Nanobody variants against a KTSC domain-containing protein

Target, a KTSC domain-containing protein: MPLASTPASLSAAQARAESIGYLALAYTGKRLLLQIRHSATGHYIGTADDDGPVSRESVEYFRSHQAANHALTTGRWQQRLEP

Starting nanobody (numbered sequentially, not by an antibody scheme): QVQLQESGGGLVQPGSSLRLSCAASGFTFDFYAMHWVRQAPGKGPEWVSIIMASGGITNYATSVKGRFSISRDNPSKTLYLQMNSLRPEDSAVYYCARAKSRVQISIQIGSYFRYRGQGTQVTVSS

Computed backbone of the complex, before any changes:
Amino acid sequence: MPLASTPASLSAAQARAESIGYLALAYTGKRLLLQIRHSATGHYIGTADDDGPVSRESVEYFRSHQAANHALTTGRWQQRLEP
Amino acid sequence: QVQLQESGGGLVQPGSSLRLSCAASGFTFDFYAMHWVRQAPGKGPEWVSIIMASGGITNYATSVKGRFSISRDNPSKTLYLQMNSLRPEDSAVYYCARAKSRVQISIQIGSYFRYRGQGTQVTVSS
Repeated sequence: MPLASTPASLSAAQARAESIGYLALAYTGKRLLLQIRHSATGHYIGTADDDGPVSRESVEYFRSHQAANHALTTGRWQQRLEP
Repeated sequence: QVQLQESGGGLVQPGSSLRLSCAASGFTFDFYAMHWVRQAPGKGPEWVSIIMASGGITNYATSVKGRFSISRDNPSKTLYLQMNSLRPEDSAVYYCARAKSRVQISIQIGSYFRYRGQGTQVTVSS
């Protein structure tokens, strides 16, 4: 029988169901909402806090905010497993 | 101002161990997550490992998990990578890298990143 996970330990699927960053939670303990972020490479699904960007959660970069938002709302994006 | 200096590389046989060190200065070491990244000739850079500022949370690329161990000594401002059971495919220049900010955990390894050292060469050959 698997043990119940701790409050700061969620699977990637569980984090996605709650719309929070899997990597952000795993490494900082913070439950940060997924949002569209932008870098020089492109738009991505990531997290941030009051002090700035925290994690890049999507493997994909998207050509526009609209494309990234579509991927986020439809769930058609791949979760990164490395920081 | 940020300065990182790797050392401890060398030429070793398969199955050997090496311990890499990274001396940090010019920033508050204790505030930042630290990474190891490696680059083999003709290949792009590959993320190897992360350790969070307190040292309590670590992770590794699947190719090295169980063989490599990252650690840090915050009083001495030093990052380490213990590499056991070395294989020829581990041959690369190894870089330590600081996170971009105190809060950011993701590193952009596909392009030049500003906060790395000069690297130390590890060569594993029979």

All structures and binding outcomes here were predicted by computation, and none was measured.

1. The first mutant was V103H, in the binder's CDR3, where the valine had rested against target residues D49, D51, G52 and V54. With this mutation, the binder was predicted to bind less readily than the starting design, which remained the parent sequence. The histidine hydrogen-bonded to the target's D49 and D51 but lost touch with G52 and V54. In this background, the new polar contacts apparently did not make up for the valine's fit.

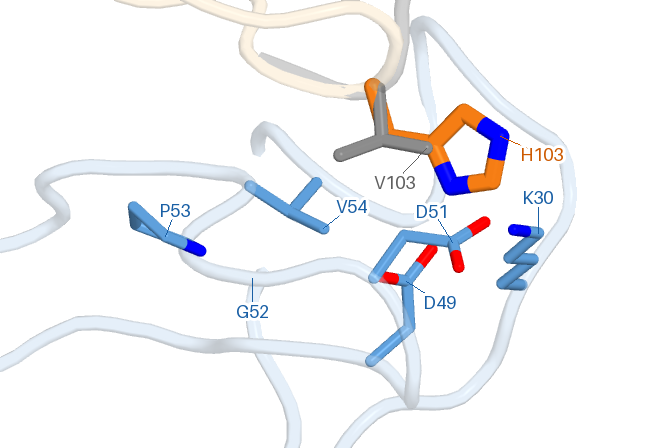
V103H, with the old side chain in gray, the new one in orange, and target residues K30, D49, D51, G52, P53 and V54 in blue. Throughout, dashed lines are the polar contacts of just the one model drawn; the text counts only contacts that most of the models share.

2. Q108D/S111E put two acidic residues into CDR3. Q108 had hydrogen-bonded to target Y61, while S111 had no stable partner. With the pair in place, the binder was predicted to outbind the parent sequence, and both mutations were carried forward. D108 kept the bond to Y61 and added bonds to target S39 and T41, while E111 made no lasting contact. Binder S106 also engaged target R80 and P83. A carboxylate accepts hydrogen bonds well from clustered hydroxyls, so D108 was a plausible contributor, though neither mutation was tested alone.

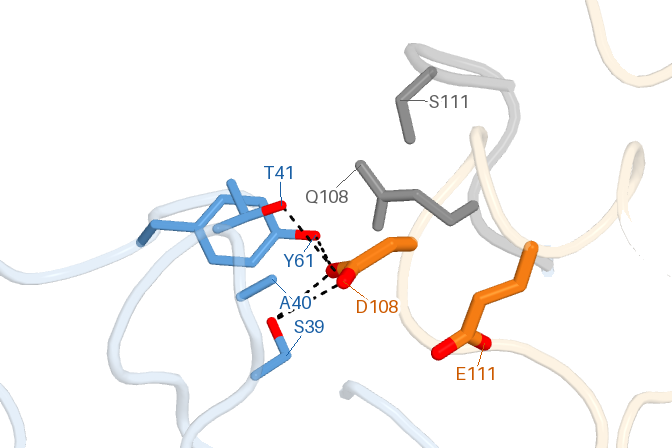
Q108D/S111E with target residues S39, A40, T41 and Y61.

3. S106F replaced a CDR3 serine that had shared a backbone hydrogen bond with target R56, bonded to R80 and leaned on P83. Following the mutation, the complex showed improved computed binding, and this mutant became the parent sequence. The phenylalanine lay along the target strand formed by V54, S55 and R56. Covering that strand with a broad ring probably outweighed the loss of the serine's bonds and of binder I107's contacts with target Y44, S55 and R56.

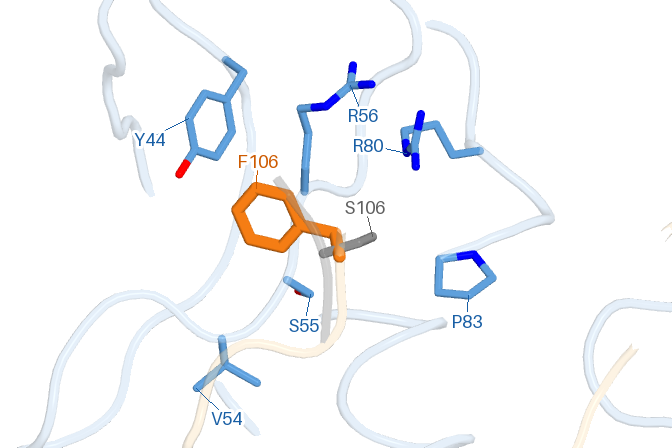
S106F among target residues Y44, V54, S55, R56, R80 and P83.

4. In K100A/V103H/R114D, all in CDR3, only the valine had been in steady contact with the target, at D51, G52 and V54. Once the mutations were made, the modelled interaction was about as strong as before, so the parent sequence stayed. H103 hydrogen-bonded to target K30, D49 and D51, while A100 and D114 stayed off the interface. Neither of the replaced positive charges seemed essential.

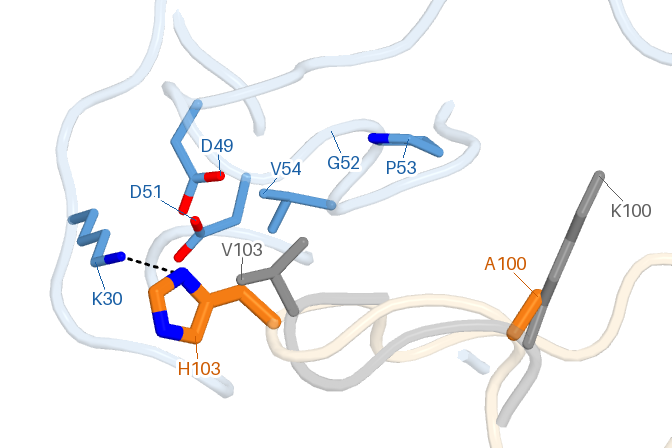
V103H and K100A, shown with target K30, D49, D51 and V54.

5. T58G removed a CDR2 side chain that had only grazed target L3. The mutant was expected to bind much as before and was not kept. The glycine just brushed target A4 and S5, which suggested that this position contributed little with either residue.

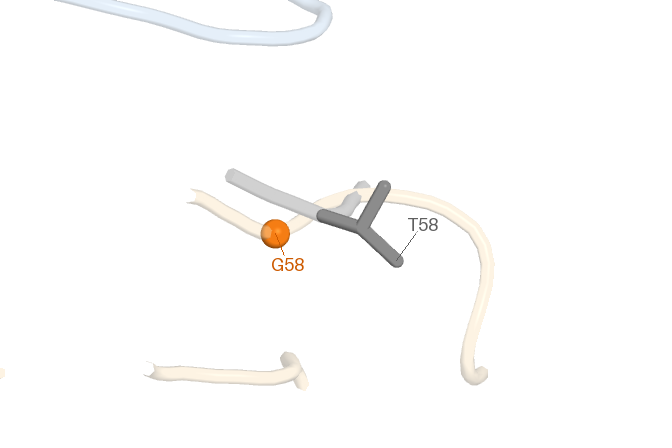
T58G, with no target residue near enough to be drawn.

6. V103Y put a large aromatic residue where the valine had met target D51, G52 and V54. With tyrosine in place, the binder roughly matched the parent sequence in predicted binding, and the valine stayed. Y103 rested only against D51, while binder Q104 reached target P53 and binder D108 recovered a bond to target Y61 that came and went between models. The gains and losses may have cancelled.

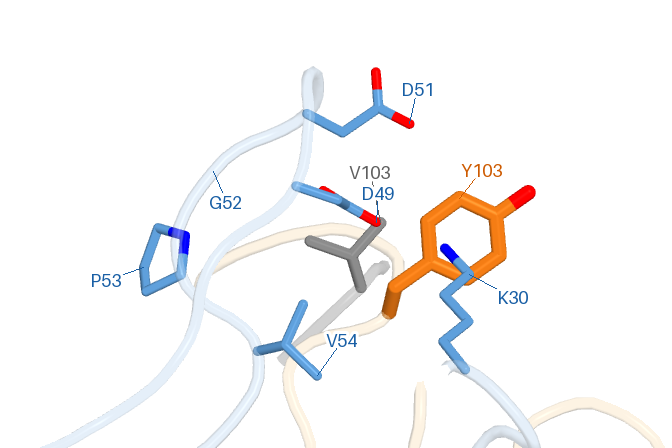
V103Y beside target K30, D49, D51, G52, P53 and V54.

7. M52L/N59F/V103K changed both CDR2 and CDR3. M52 and N59 had sat against target Y27, with N59 hydrogen-bonding to it and to the backbone of target P2; V103 had touched target D51, G52 and V54. Following these mutations, computed binding was severely impaired, and the mutant was dropped. F59 still met Y27 but made no hydrogen bonds, L52 hardly reached it, and binder I57 lost it. K103 formed salt bridges with target D49 and D51 but sat close to the like charge of K30. A looser hold on Y27 was a likely cost, though the blame could not be assigned to one mutation.

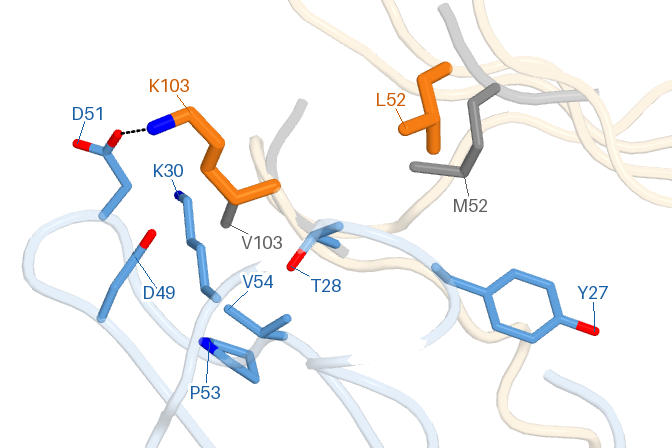
V103K and M52L, shown with target Y27, T28, K30, D49 and D51.

8. A53G/V103H/I107L changed the valine beside target D51 along with two residues that had no regular target contact, A53 in CDR2 and I107 in CDR3. The predicted interaction was preserved at about the same strength, and the parent sequence was retained. H103 again bonded to target K30, D49 and D51, and binder R102 settled against D51, but G53 and L107 found no partner. Hydrogen bonds on an exposed loop compete with water, which may explain why they brought no net gain.

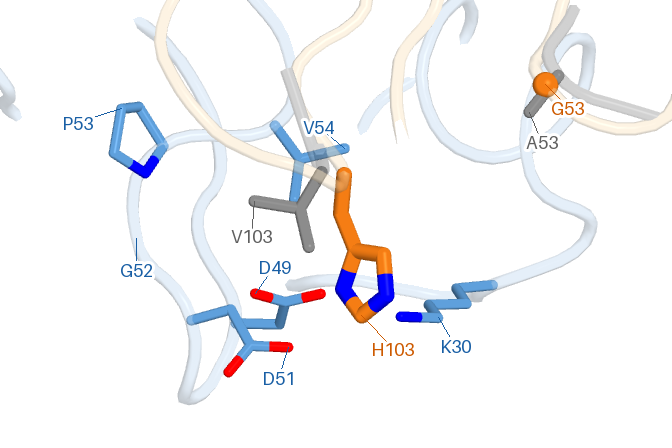
V103H and A53G, shown with target K30, D49, D51 and P53.

9. V103F/G110H/R114K altered CDR3, where V103 had contacted target D51, G52 and V54, G110 had skimmed target T41, and R114 had no steady partner. The binder was predicted to bind about as readily as before, so nothing was carried forward. F103 kept only the D51 contact, H110 hydrogen-bonded to T41, and binder E111 came to rest on target A40. There seemed to be room for larger side chains here, but no clear reward.

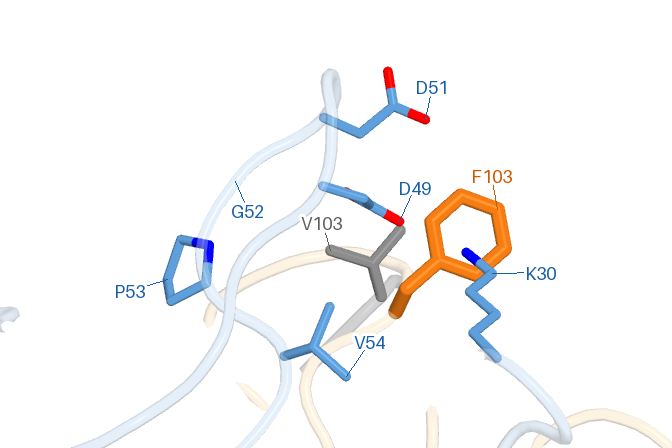
V103F with target K30, D49, D51, G52, P53 and V54.

10. F106D swapped the ring lying along target V54, S55 and R56 for a small acid. With aspartate in place, the binder was predicted to underperform the parent sequence by a wide margin, and F106 stayed. D106 formed salt bridges with target R56 and R80, but the pose shifted, separating binder W47 from target E82 and binder I50 from target P83. Complementary charge apparently could not substitute for the ring's coverage of the strand.

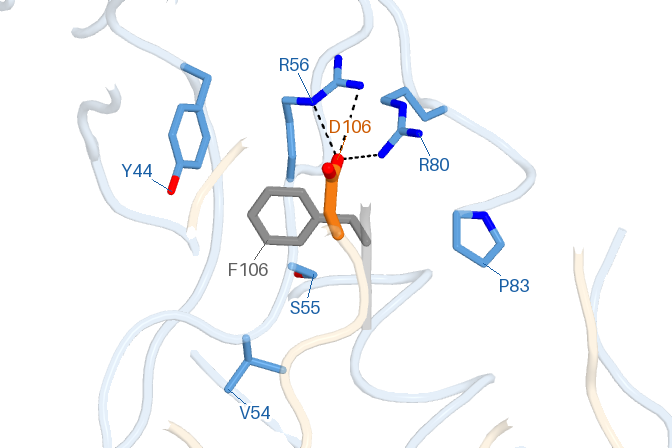
F106D among target Y44, V54, S55, R56, R80 and P83.

11. N59L replaced the CDR2 asparagine that had lain against target Y27 and hydrogen-bonded both to it and to the P2 backbone. Following this mutation, the complex showed greatly impaired binding in the prediction, and the mutant was discarded. Leucine touched target Y27 and P83 but made no hydrogen bonds, and binder I50 lost contact with Y27. Because leucine and asparagine are similar in size, the result pointed to the polar amide as the important feature.

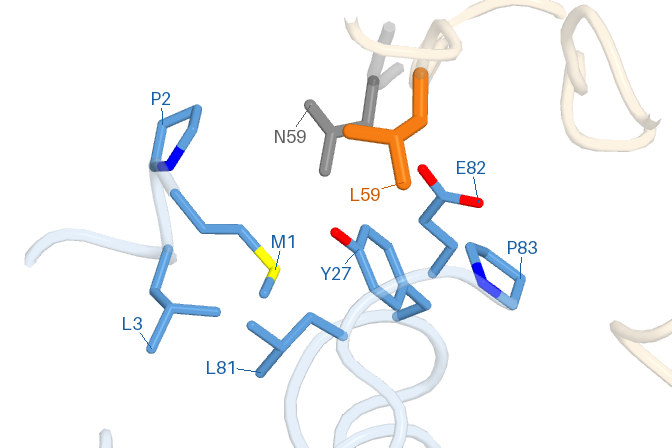
N59L with target residues including P2, Y27, E82 and P83.

12. A53G/Y112D changed a CDR2 and a CDR3 residue, neither in steady contact with the target. Once both were made, the computed interaction was essentially preserved, and the parent sequence stood. The new residues also stayed clear of the target, which probably explained the tolerance. Binder E111 gained a hydrogen bond to the backbone of target A40 without evident benefit.

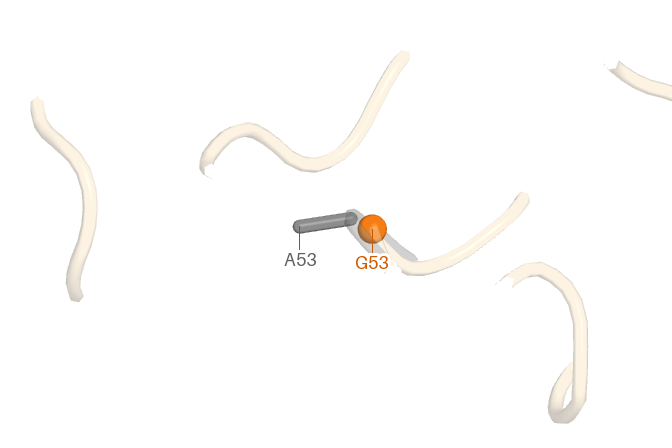
A53G, with no target residue close enough to appear.

13. S101M/F106L/D108S replaced three CDR3 residues. S101 had lightly touched target P53, F106 had covered target V54 through R56, and D108 had bonded to target S39 and T41. The mutant was predicted to bind far less readily and was set aside. It could not be placed reliably on the target, so no contacts were available to explain the result. Losing the ring and the carboxylate together was a reasonable suspect.

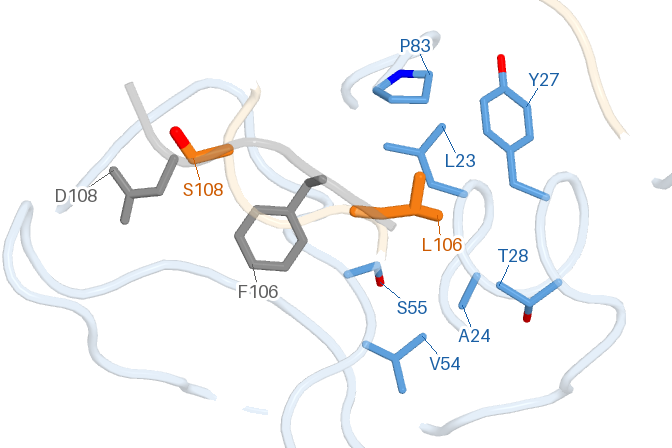
F106L and D108S, shown with target L23, Y27, V54, S55 and P83.

14. Next came I105L/F106Y/G110S, also in CDR3. I105 had nestled among target L23, Y27, V54, S55 and P83, F106 had lain along the V54 strand, and G110 had grazed target T41. With these mutations, the binder fell short of the parent sequence in modelled binding and was not kept. L105 retained the backbone hydrogen bond to V54 and still touched Y27, but traded L23, S55 and P83 for target T28. Y106 kept the strand contacts and bonded to target Y44, S110 stayed marginal, and binder D108 lost its bonds to target S39 and T41. Leucine's different branching may have fitted less well between the target's helix and strand, though it was not tested alone.

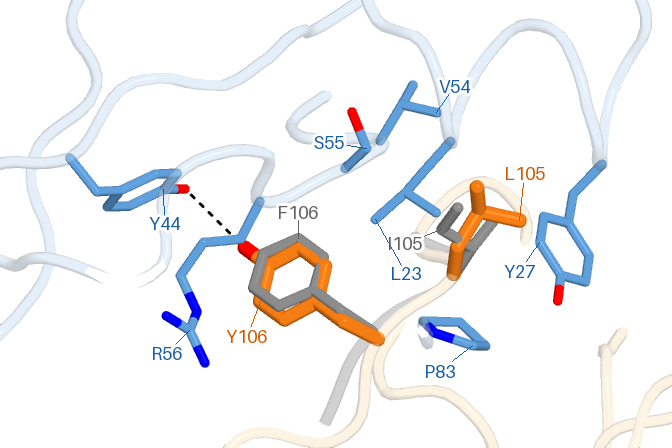
I105L and F106Y among target L23, Y27, Y44, V54, S55, R56 and P83.

15. V103F/I105Y/D108L changed the valine beside target D51, the isoleucine between target Y27 and V54, and the aspartate bonded to target S39 and T41. Following the mutations, predicted binding dropped sharply, and the parent sequence was unchanged. No trustworthy pose emerged, so the cause remained uncertain. Tyrosine may have been too bulky at 105, and leucine at 108 could not have made the aspartate's side-chain hydrogen bonds.

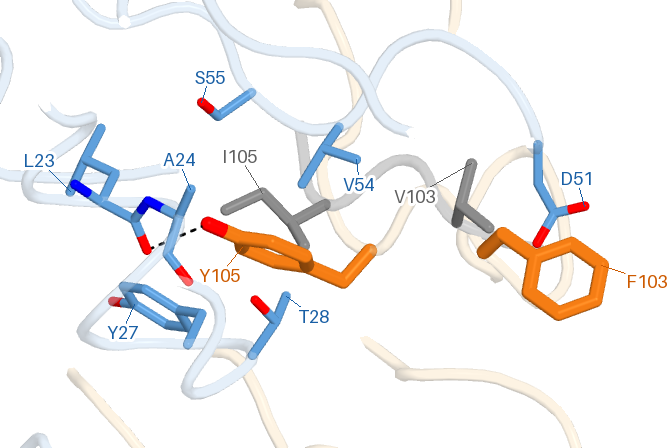
I105Y and V103F, shown with target L23, A24, Y27, T28, D51, V54 and S55.

16. Q104W enlarged a CDR3 residue that had made only glancing contact with target P53 and V54. Once it was made, the modelled interaction was badly undermined, and Q104 was retained. The tryptophan hardly touched those residues either, but the binder shifted, and its W47, I50 and V103 lost target E82, P83 and D51, respectively. The local contacts did not explain the drop; perhaps the bulky ring changed how the loop sat.

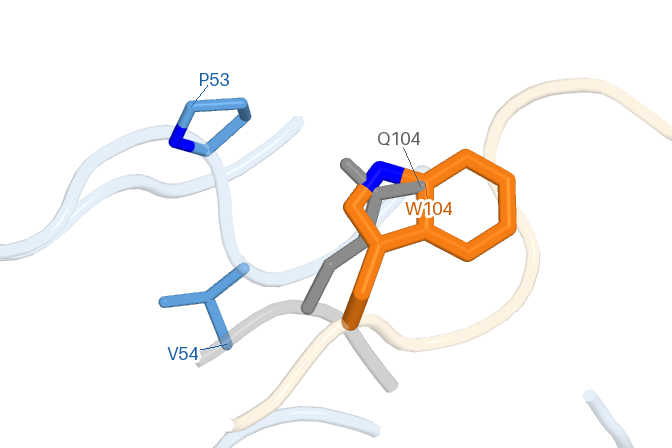
Q104W next to target P53 and V54.

17. In the CDR3 mutant R102K/V103H/I107L, only V103 had held steady target contacts, with D51, G52 and V54. The binder was expected to bind about as well as before, and the mutations were not adopted. H103 bonded to target K30, D49 and D51, K102 brushed target D51 and P53, and L107 made no lasting contact. The two conservative swaps probably disturbed little.

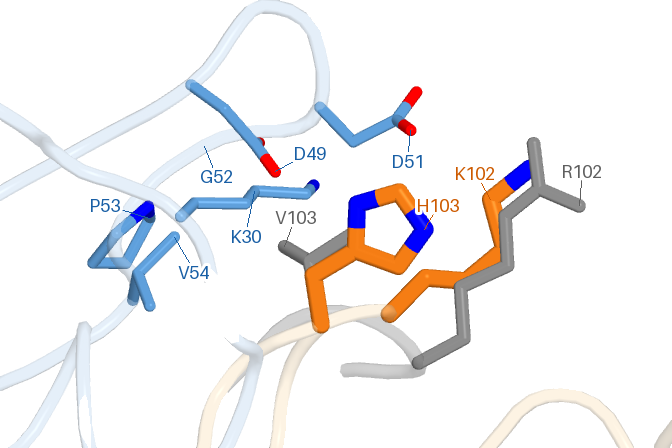
V103H and R102K, shown with target K30, D49, D51 and P53.

18. A99P/V103H/I109F changed the same valine, beside target D51, G52 and V54, and two other CDR3 residues with no stable target contact. With all three in place, the binder was predicted to outbind the parent sequence and replaced it. H103 hydrogen-bonded to target D49 and D51, P99 stayed off the target, and F109 only skimmed target T41. Binder R102 gained a salt bridge with D51, and binder S101 and Q104 closed against target P53. Proline restricts the backbone, and it or F109 may have favored a better-fitting loop shape, but the gain could be credited only to the combination.

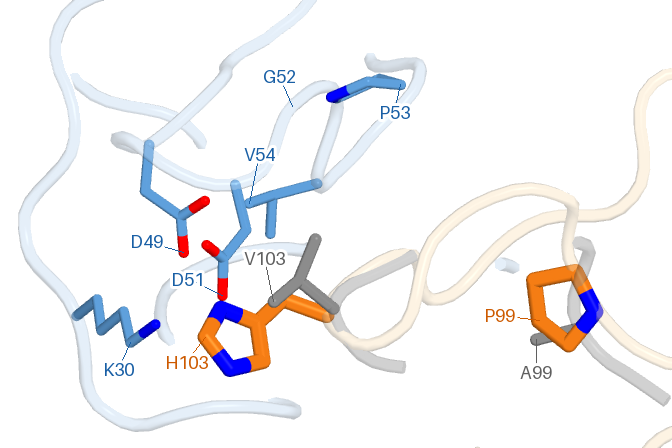
V103H and A99P, shown with target K30, D49, D51, P53 and V54.

The best design overall was mutant 18, which differed from the start by A99P/V103H/S106F/Q108D/I109F/S111E. Its predicted binding was far better than the starting nanobody's, and its interface was modelled with confidence.

Final sequence: QVQLQESGGGLVQPGSSLRLSCAASGFTFDFYAMHWVRQAPGKGPEWVSIIMASGGITNYATSVKGRFSISRDNPSKTLYLQMNSLRPEDSAVYYCARPKSRHQIFIDFGEYFRYRGQGTQVTVSS

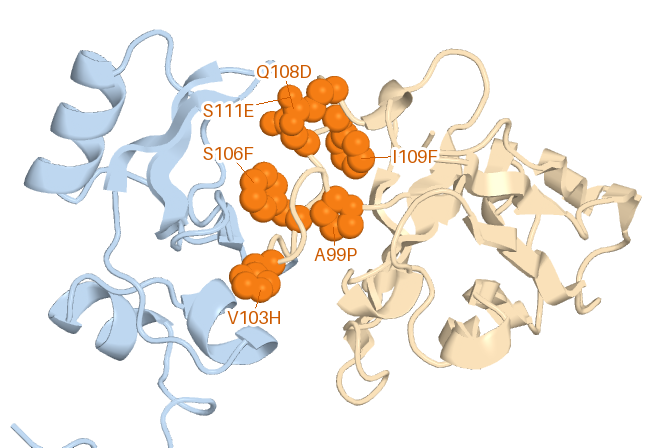
The whole final complex, with the target in pale blue, the binder in pale orange, and side chains that differ from the start as orange spheres.

The predictions favored a binder that laid CDR3 along the target's V54 to R56 strand. That meant isoleucine at 105, pairing its backbone with target V54 and reaching L23 and Y27 on the helix, and an aromatic ring at 106, where phenylalanine beat both serine and aspartate. Aspartate at 108 appeared to suit the hydroxyls of target S39, T41 and Y61, although the evidence for 105 and 108 came only from combined mutations. In CDR2, the models favored asparagine at 59 bonding to target Y27, with the binder's hydrophobic I50, M52 and I57 around that ring and framework W47 against target E82 and P83.

Binder position 103 accepted several side chains, and histidine's value there depended on the rest of the sequence. Changes at peripheral positions such as 53, 58, 100, 112 and 114 appeared to matter little. The predictions argued against a hydrophobic replacement at 59, tryptophan at 104, and trading the ring at 106 for an acid, even one that formed salt bridges.